Shaping a nanobody against bacterial D-aminoacyl-tRNA deacylase

The starting design is a 126-residue nanobody set against a helix and the neighboring strands and loop of bacterial D-aminoacyl-tRNA deacylase. Structures and binding changes here are computed predictions, with no measurement to confirm them.

Target: MRAVVQRVSRAEVRVEGERVARIGRGLLVLIGVSREDGEGDAVWLAEKLAGLRIFPDEAGKMGRSVLDVGGAVLTVSQFTLLGDCRKGRRPDFTGAAPAETALPLYERVNAHLREKGVRVETGVFGAHMDVELVNDGPVTLWLDSRV

Starting nanobody: QVQLVESGGGLVQAGGSLRLSCAASGRIFLIKTIGWFRQAQGKEREFVATIYRVVSYAYYTNSVKGRFTISRDDATNTVYLQMNSLKPEDTAIYYCAAQLWSSSGGEYSPSGYNYWGQGTQVTVSS

Predicted structure:
Amino acid sequence: MRAVVQRVSRAEVRVEGERVARIGRGLLVLIGVSREDGEGDAVWLAEKLAGLRIFPDEAGKMGRSVLDVGGAVLTVSQFTLLGDCRKGRRPDFTGAAPAETALPLYERVNAHLREKGVRVETGVFGAHMDVELVNDGPVTLWLDSRV
Amino acid sequence: QVQLVESGGGLVQAGGSLRLSCAASGRIFLIKTIGWFRQAQGKEREFVATIYRVVSYAYYTNSVKGRFTISRDDATNTVYLQMNSLKPEDTAIYYCAAQLWSSSGGEYSPSGYNYWGQGTQVTVSS
């Protein structure tokens, strides 16, 4: 399971001009589910997201997690993270899980984060979404549960 | 911002069948699941079945599994509950309900659902 994680001062998702999710300080997380992913990959990703120390402490060092700062996580399902761009100009998305497989694993990430006490907001799975954010840093990380 | 209209209730003999319909309108993209709850006289509203709007996943309470089938028609934004082998204990008011993507409640609880239809009576005589 792959994710792009951005530290944000704010983020929101709009669908057809309507705000469907919004956070202040926290993480915007784009999540891509591969055909080979299972529950273990979703749990691994949720544990990493909750525990990543990428927020500044009193000394200005990245010593704090989203939980430590009382931040929120906004997750967005993004199958295009599985795009293989190594050949030609057209990305190959055949490594991405179909919606039937992807949705329960994406939901498993959200549920596990909530079990750890993280406030989770979500986009609308499968919709065309406008994702607006202010990357605070910038701080951007690539996570891959399958190395 | 979402409206739900049920139809198809009525009186039926035990062992018979009914098909309930729930037509959804308004901001359909907000909906995660559409499901059915029922309330027998003197009882609390209970979960019957629900279906995801964007995938084929459906969930049923144990007492209806194998007898009831939930389905959807995406062209008409309509969800159906096919009820076969009806029993007198299936007698209730049946409510269509929509769970939004923004809901933090579970799909098996009334508190997880944000919009409700008016209800349709199903009566199963012995």
């Amino acid at each position: 399971m792959r994710a792009v994680v951005q530290r944000v001062s704010r983020a929101e998702v709009r669908v057809e001009g309507e705000r469907v999710a919004r956070i202040g300080r926290g993480l915007l997380v784009l999540i891509g589910v591969s055909r080979e992913d299972g529950e273990g990959d979703a749990v691994w990703l949720a544990e990493k997201l909750a525990g990543l120390r990428i927020f500044p402490d009193e000394a200005g060092k990245m010593g704090r997690s989203v939980l430590d700062v009382g931040g929120a996580v906004l997750t967005v399902s993004q199958f295009t993270l599985l795009g293989d761009c190594r050949k030609g100009r057209r990305p190959d998305f055949t490594g991405a899980a179909p919606a039937e497989t992807a949705l329960p694993l994406y939901e498993r990430v959200n549920a596990h984060l909530r079990e750890k006490g993280v406030r989770v907001e979500t986009g609308v799975f499968g919709a065309h979404m406008d994702v607006e954010l202010v990357n605070d840093g910038p701080v951007t990380l690539w996570l891959d549960s399958r190395v | 911002q979402v409206q739900l209209v049920e139809s198809g209730g009525g009186l039926v003999q035990a062992g018979g069948s009914l098909r309930l319909s729930c037509a959804a309108s308004g901001r359909i993209f907000l909906i995660k699941t559409i499901g059915w709850f029922r309330q027998a006289q003197g009882k609390e509203r209970e979960f019957v079945a629900t279906i995801y709007r964007v995938v084929s996943y459906a969930y049923y309470t144990n007492s209806v599994k194998g007898r009831f089938t939930i389905s959807r028609d995406d062209a008409t934004n309509t969800v159906y509950l096919q009820m076969n082998s009806l029993k007198p204990e299936d007698t209730a008011i049946y409510y269509c309900a929509a769970q939004l993507w923004s809901s933090s409640g579970g799909e098996y609880s009334p508190s997880g659902y944000n919009y409700w239809g008016q209800g349709t009576q199903v009566t199963v005589s012995s």

Residues are numbered sequentially along each chain, not by an antibody scheme. In CDR1, the nanobody's R27 and K32 form salt bridges with the target's E18 and E107, while F29 rests on the target's V15 and E16. In CDR2, Y52, V55, S56 and Y57 line the target helix from A99 to P104. In CDR3, W101 lies against the target's L103, V124 and F125. All mutations are in the nanobody.

What does V55->R do in CDR2, where the valine touches the target's A99, E100 and L103?

Prediction: The mutant comes out far behind the starting design, with no reliable placement on the target. Arginine could in principle pair with E100, but it is probably too long for this close fit against the helix.

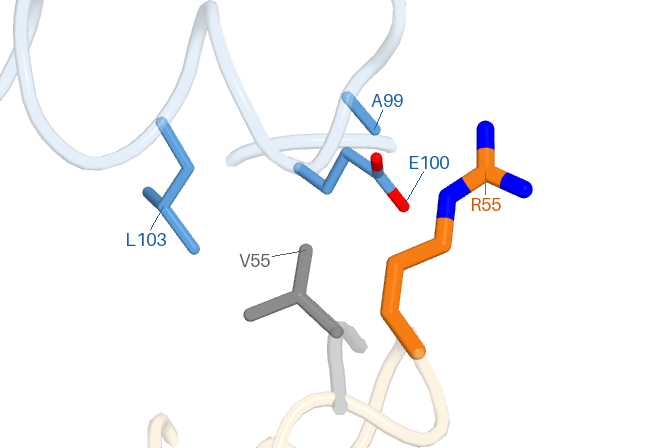
V55->R beside the target's A99, E100 and L103, with the old side chain gray, the new one orange and target residues blue. Throughout, dashed lines are the polar contacts of just the one model drawn; the text counts only contacts that most of the models share.

What if R27->F and K32->I replace the CDR1 residues that pair with the target's E18 and E107?

Prediction: This pair falls far behind, and no convincing complex forms. Losing both salt bridges is a plausible cause, though the two effects cannot be separated.

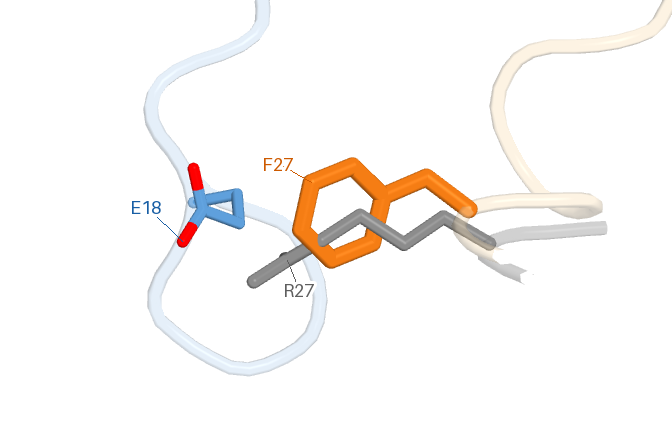
R27->F with the target's E18.

How does Y57->V fare, given that this CDR2 tyrosine touches the target's E100 and P104 and hydrogen-bonds to the E100 backbone?

Prediction: It comes out far ahead and becomes the best design so far. Valine keeps both packing contacts without the hydrogen bond. The nanobody's S56 also loses its bonds to E100, and V55 leaves the target's L103, but K32 and Y52 now pack against the target's E107. A smaller side chain may let the loops settle better along the helix.

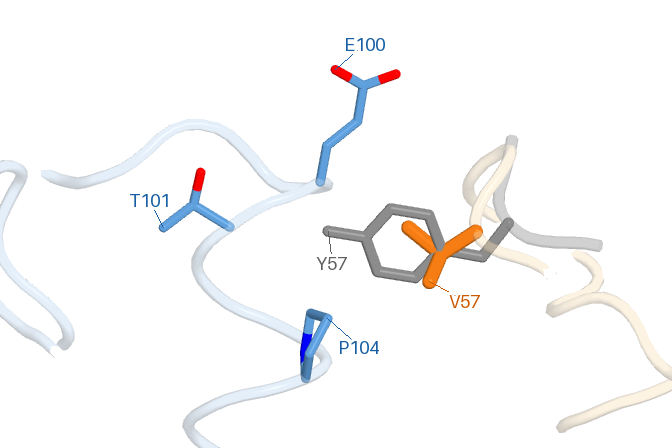
Y57->V near the target's E100, T101 and P104.

With V57 in place, what comes of Y52->L and Y59->D in CDR2? Y52 rests on the target's L103 and E107, while Y59 only grazes its P104.

Prediction: The mutant lands far behind the best design so far, without a dependable binding position. Leucine may not cover the helix as the broad ring does, although the aspartate could also contribute.

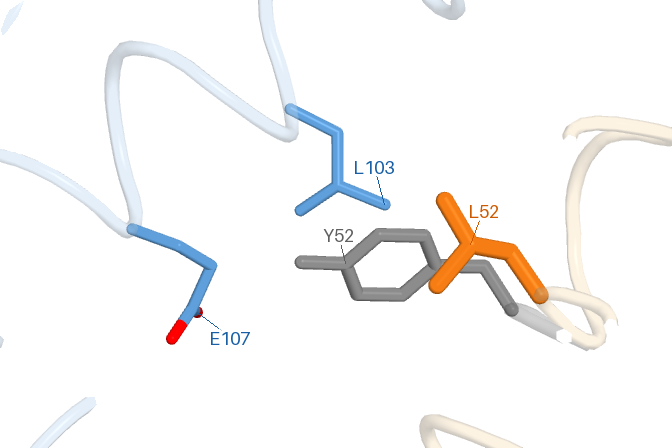
Y52->L with the target's L103 and E107.

What happens with F29->D, where the CDR1 ring sits against the target's V15?

Prediction: It finishes far behind, and its placement becomes uncertain. Aspartate removes a hydrophobic contact and brings negative charge near the target's E16 and E18, both likely penalties.

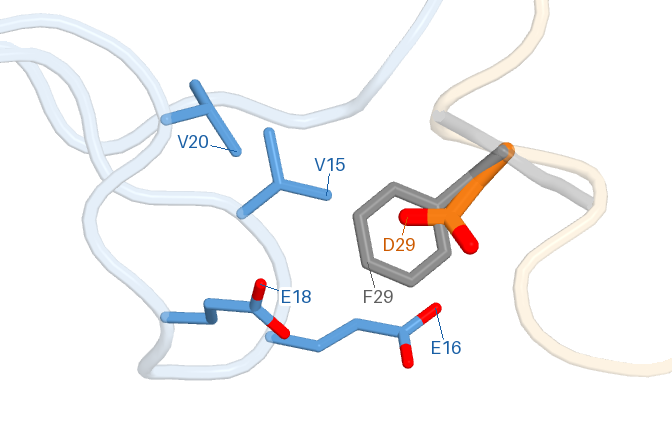
F29->D, laid onto the earlier design's pose, near the target's V15, E16, E18 and V20.

How about V55->Y, at a valine whose steady contact is now the target's A99?

Prediction: Tyrosine also comes out far behind, with no credible fit to the target. Arginine and tyrosine differ in chemistry but are both much larger than valine, which suggests that space is limited.

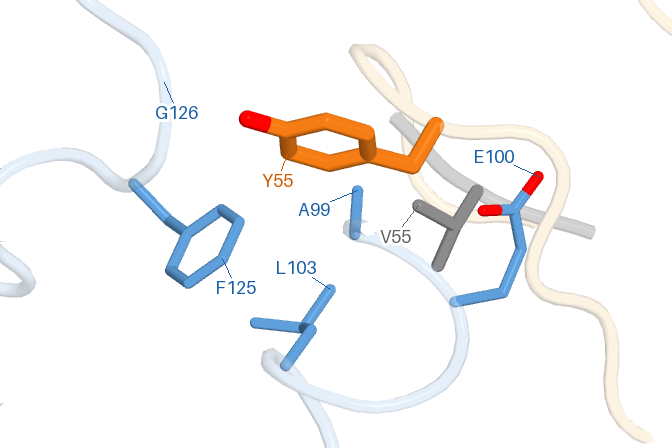
V55->Y among the target's A99, E100, L103, F125 and G126.

What follows from L30->D in CDR1 and S102->T in CDR3? Both original residues brush the target's V20, and L30 also skims its E18.

Prediction: Together they drop far behind, leaving no well-defined complex. Aspartate seems ill suited to a valine and a glutamate as neighbors, but the added methyl of threonine may matter too.

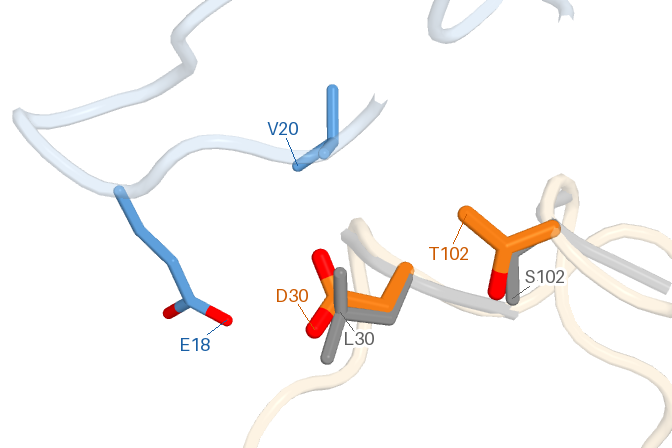
L30->D and S102->T, laid onto the earlier design's pose, by the target's E18 and V20.

Where do R27->Y and V57->I lead, when R27 pairs with the target's E18 and V57 touches its E100 and P104?

Prediction: The mutant comes out about level and is not kept. Tyrosine lies against E18 in place of the salt bridge, and isoleucine retains the valine's contacts. The nanobody's L30 and V55 gain contact with the target's V20 and L103, respectively, while Y52 loses the target's E107. The E18 salt bridge appears dispensable, at least in this combination.

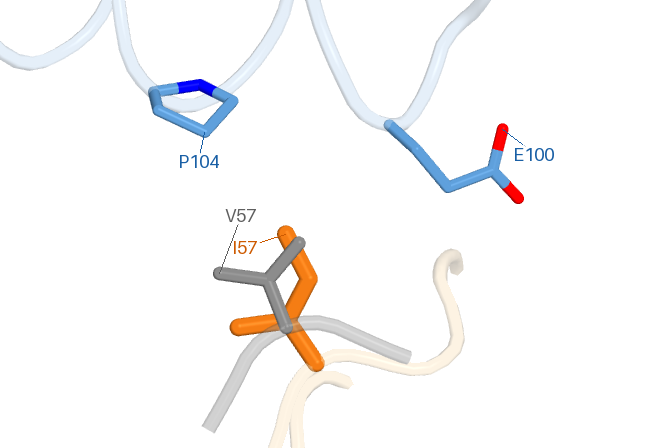
V57->I against the target's E100 and P104.

What do S104->Q and P110->V bring to CDR3? S104 touches the target's R114, while P110 has no lasting target contact.

Prediction: The pair comes out ahead and becomes the best design so far. Glutamine hydrogen-bonds to the target's R114 and V120 backbone, and V110 still makes no steady contact. The longer reach of an amide that both donates and accepts hydrogen bonds is the likelier explanation, but valine could affect the loop's shape.

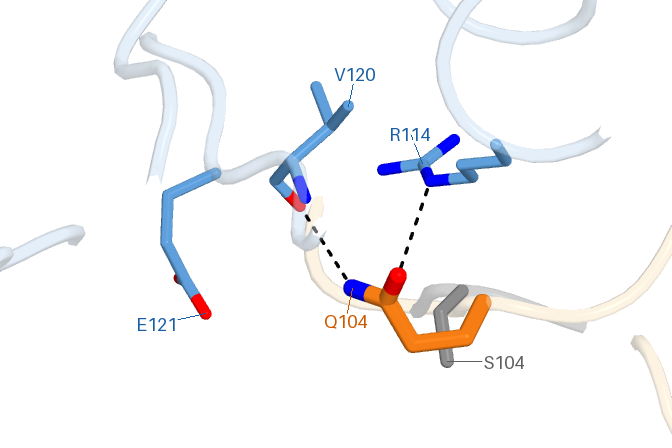
S104->Q with the target's R114, V120 and E121.

Building on V57, Q104 and V110, what is the effect of Y52->V with Y59->F? Y52 still covers the target's L103 and E107, and Y59 lightly touches its P104.

Prediction: This mutant trails far behind and finds no reliable position. Position 59 loses only a hydroxyl, so the missing ring at 52 is the stronger suspect, though it is not tested alone here.

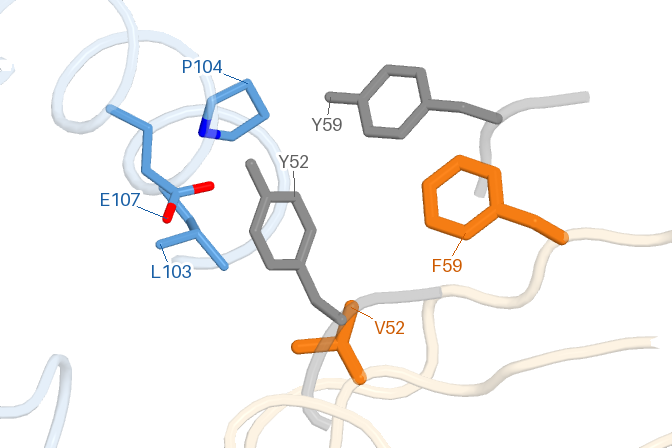
Y52->V and Y59->F near the target's L103, P104 and E107.

And Y52->Q by itself, changing that same contact with the target's L103 and E107?

Prediction: It too ends up far behind, with no trustworthy placement, and this time position 52 alone is responsible. Taken with leucine and valine, the result suggests that neither a polar nor a smaller hydrophobic side chain replaces the aromatic ring.

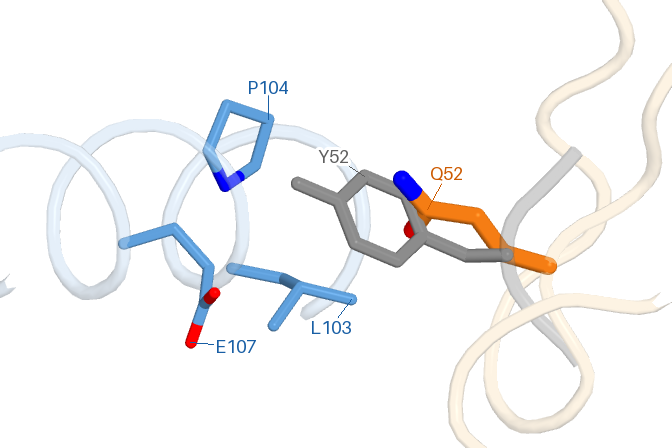
Y52->Q beside the target's L103, P104 and E107.

What does W101->Y change in CDR3? The tryptophan lies against the target's L103, V124 and F125 and makes a backbone hydrogen bond with its T122.

Prediction: The mutant comes out behind. Tyrosine keeps the T122 bond and the V124 and F125 contacts but loses L103. One ring apparently cannot span the patch from loop to helix.

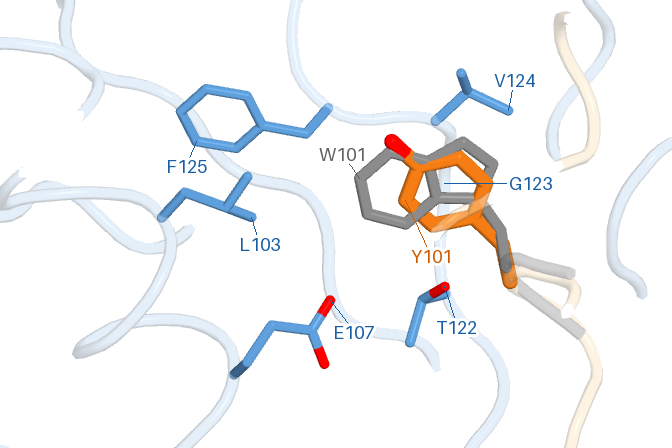
W101->Y among the target's L103, T122, V124 and F125.

How does W101->R do on the same patch, the target's L103, V124 and F125?

Prediction: Arginine falls far behind, and no convincing complex remains. A flexible, charged side chain is probably a poor substitute for a flat ring system on this hydrophobic surface.

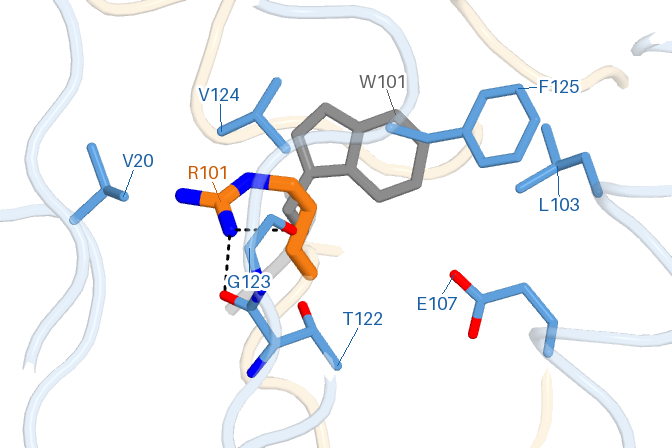
W101->R near the target's L103, E107, V124 and F125.

What about R27->H with V54->F? R27 pairs with the target's E18, and V54 in CDR2 just reaches its L103 and F125.

Prediction: The combination comes out far behind, lacking a dependable fit. Since an earlier mutant stays level without the E18 salt bridge, crowding by phenylalanine seems the likelier cause, although histidine cannot be cleared.

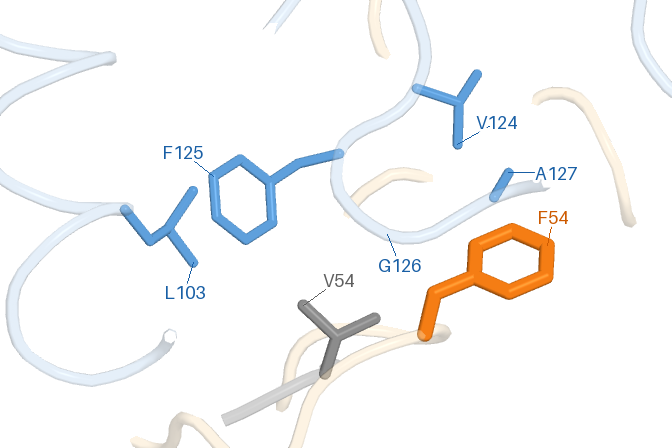
V54->F by the target's L103, V124, F125 and G126.

What results from W101->I, again replacing the ring that touches the target's L103, V124 and F125?

Prediction: Isoleucine finishes far behind. The nanobody still docks, but I101 only skims the target's R114, T122, G123 and V124. New contacts from the nanobody's L30 and V55 to the target's V20 and L103 do not compensate. The patch seems to need aromatic breadth as well as hydrophobicity.

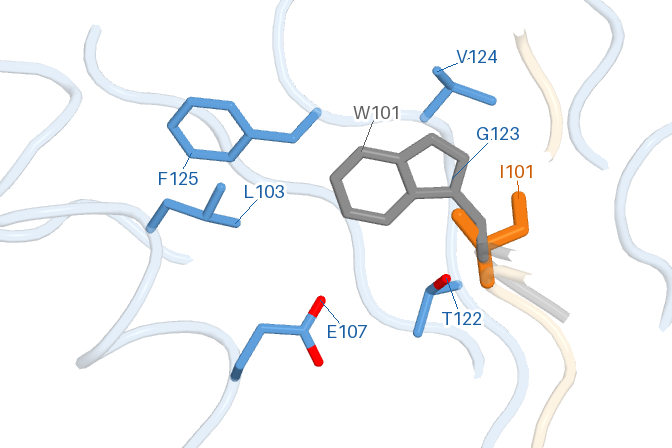
W101->I with the target's L103, T122, G123, V124 and F125.

What happens with Y59->E, where the tyrosine grazes the target's P104?

Prediction: It comes out roughly even and is not kept. Glutamate makes no lasting target contact, so this position appears peripheral. That also points toward position 52 as the main problem in the two mutants that change both.

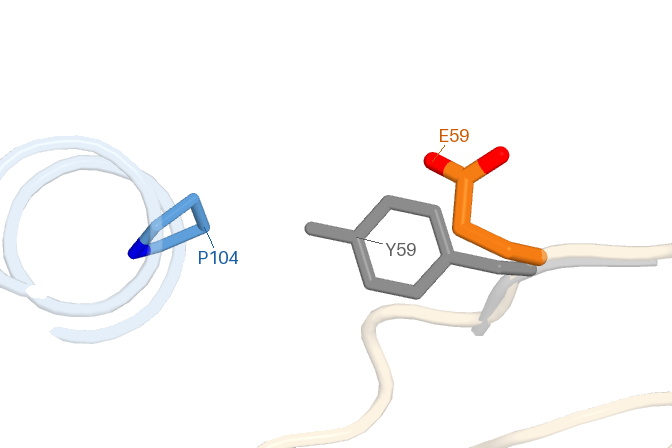
Y59->E near the target's P104.

The best design overall carries Y57->V, S104->Q and P110->V. It comes out far ahead of the start in the prediction, and its modelled interface is moderately confident.

Final nanobody: QVQLVESGGGLVQAGGSLRLSCAASGRIFLIKTIGWFRQAQGKEREFVATIYRVVSVAYYTNSVKGRFTISRDDATNTVYLQMNSLKPEDTAIYYCAAQLWSSQGGEYSVSGYNYWGQGTQVTVSS

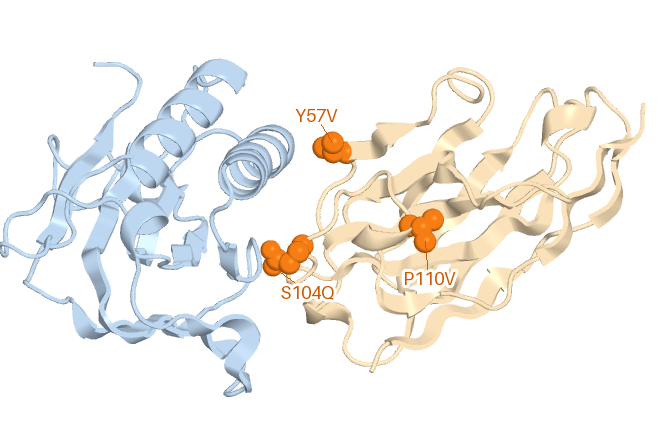
The final complex, with the target pale blue, the nanobody pale orange and the changed side chains as orange spheres.

For this target, the predictions favor aromatic residues at the core of the interface: the nanobody's W101 across the target's L103, V124 and F125, and Y52 on its L103 and E107. They favor compact hydrophobic side chains at nanobody positions 55 and 57 along the helix, and F29 on the target's V15. The best design also pairs K32 with the target's E107 and bridges its R114 and V120 backbone with Q104, though neither is tested alone. Positions 27 and 59 seem to allow some variation.

The predictions argue against shrinking the nanobody's residues at 52 or 101, adding bulk at 55 and probably 54, and placing negative charge at 29 and probably 30, next to the target's acidic strand.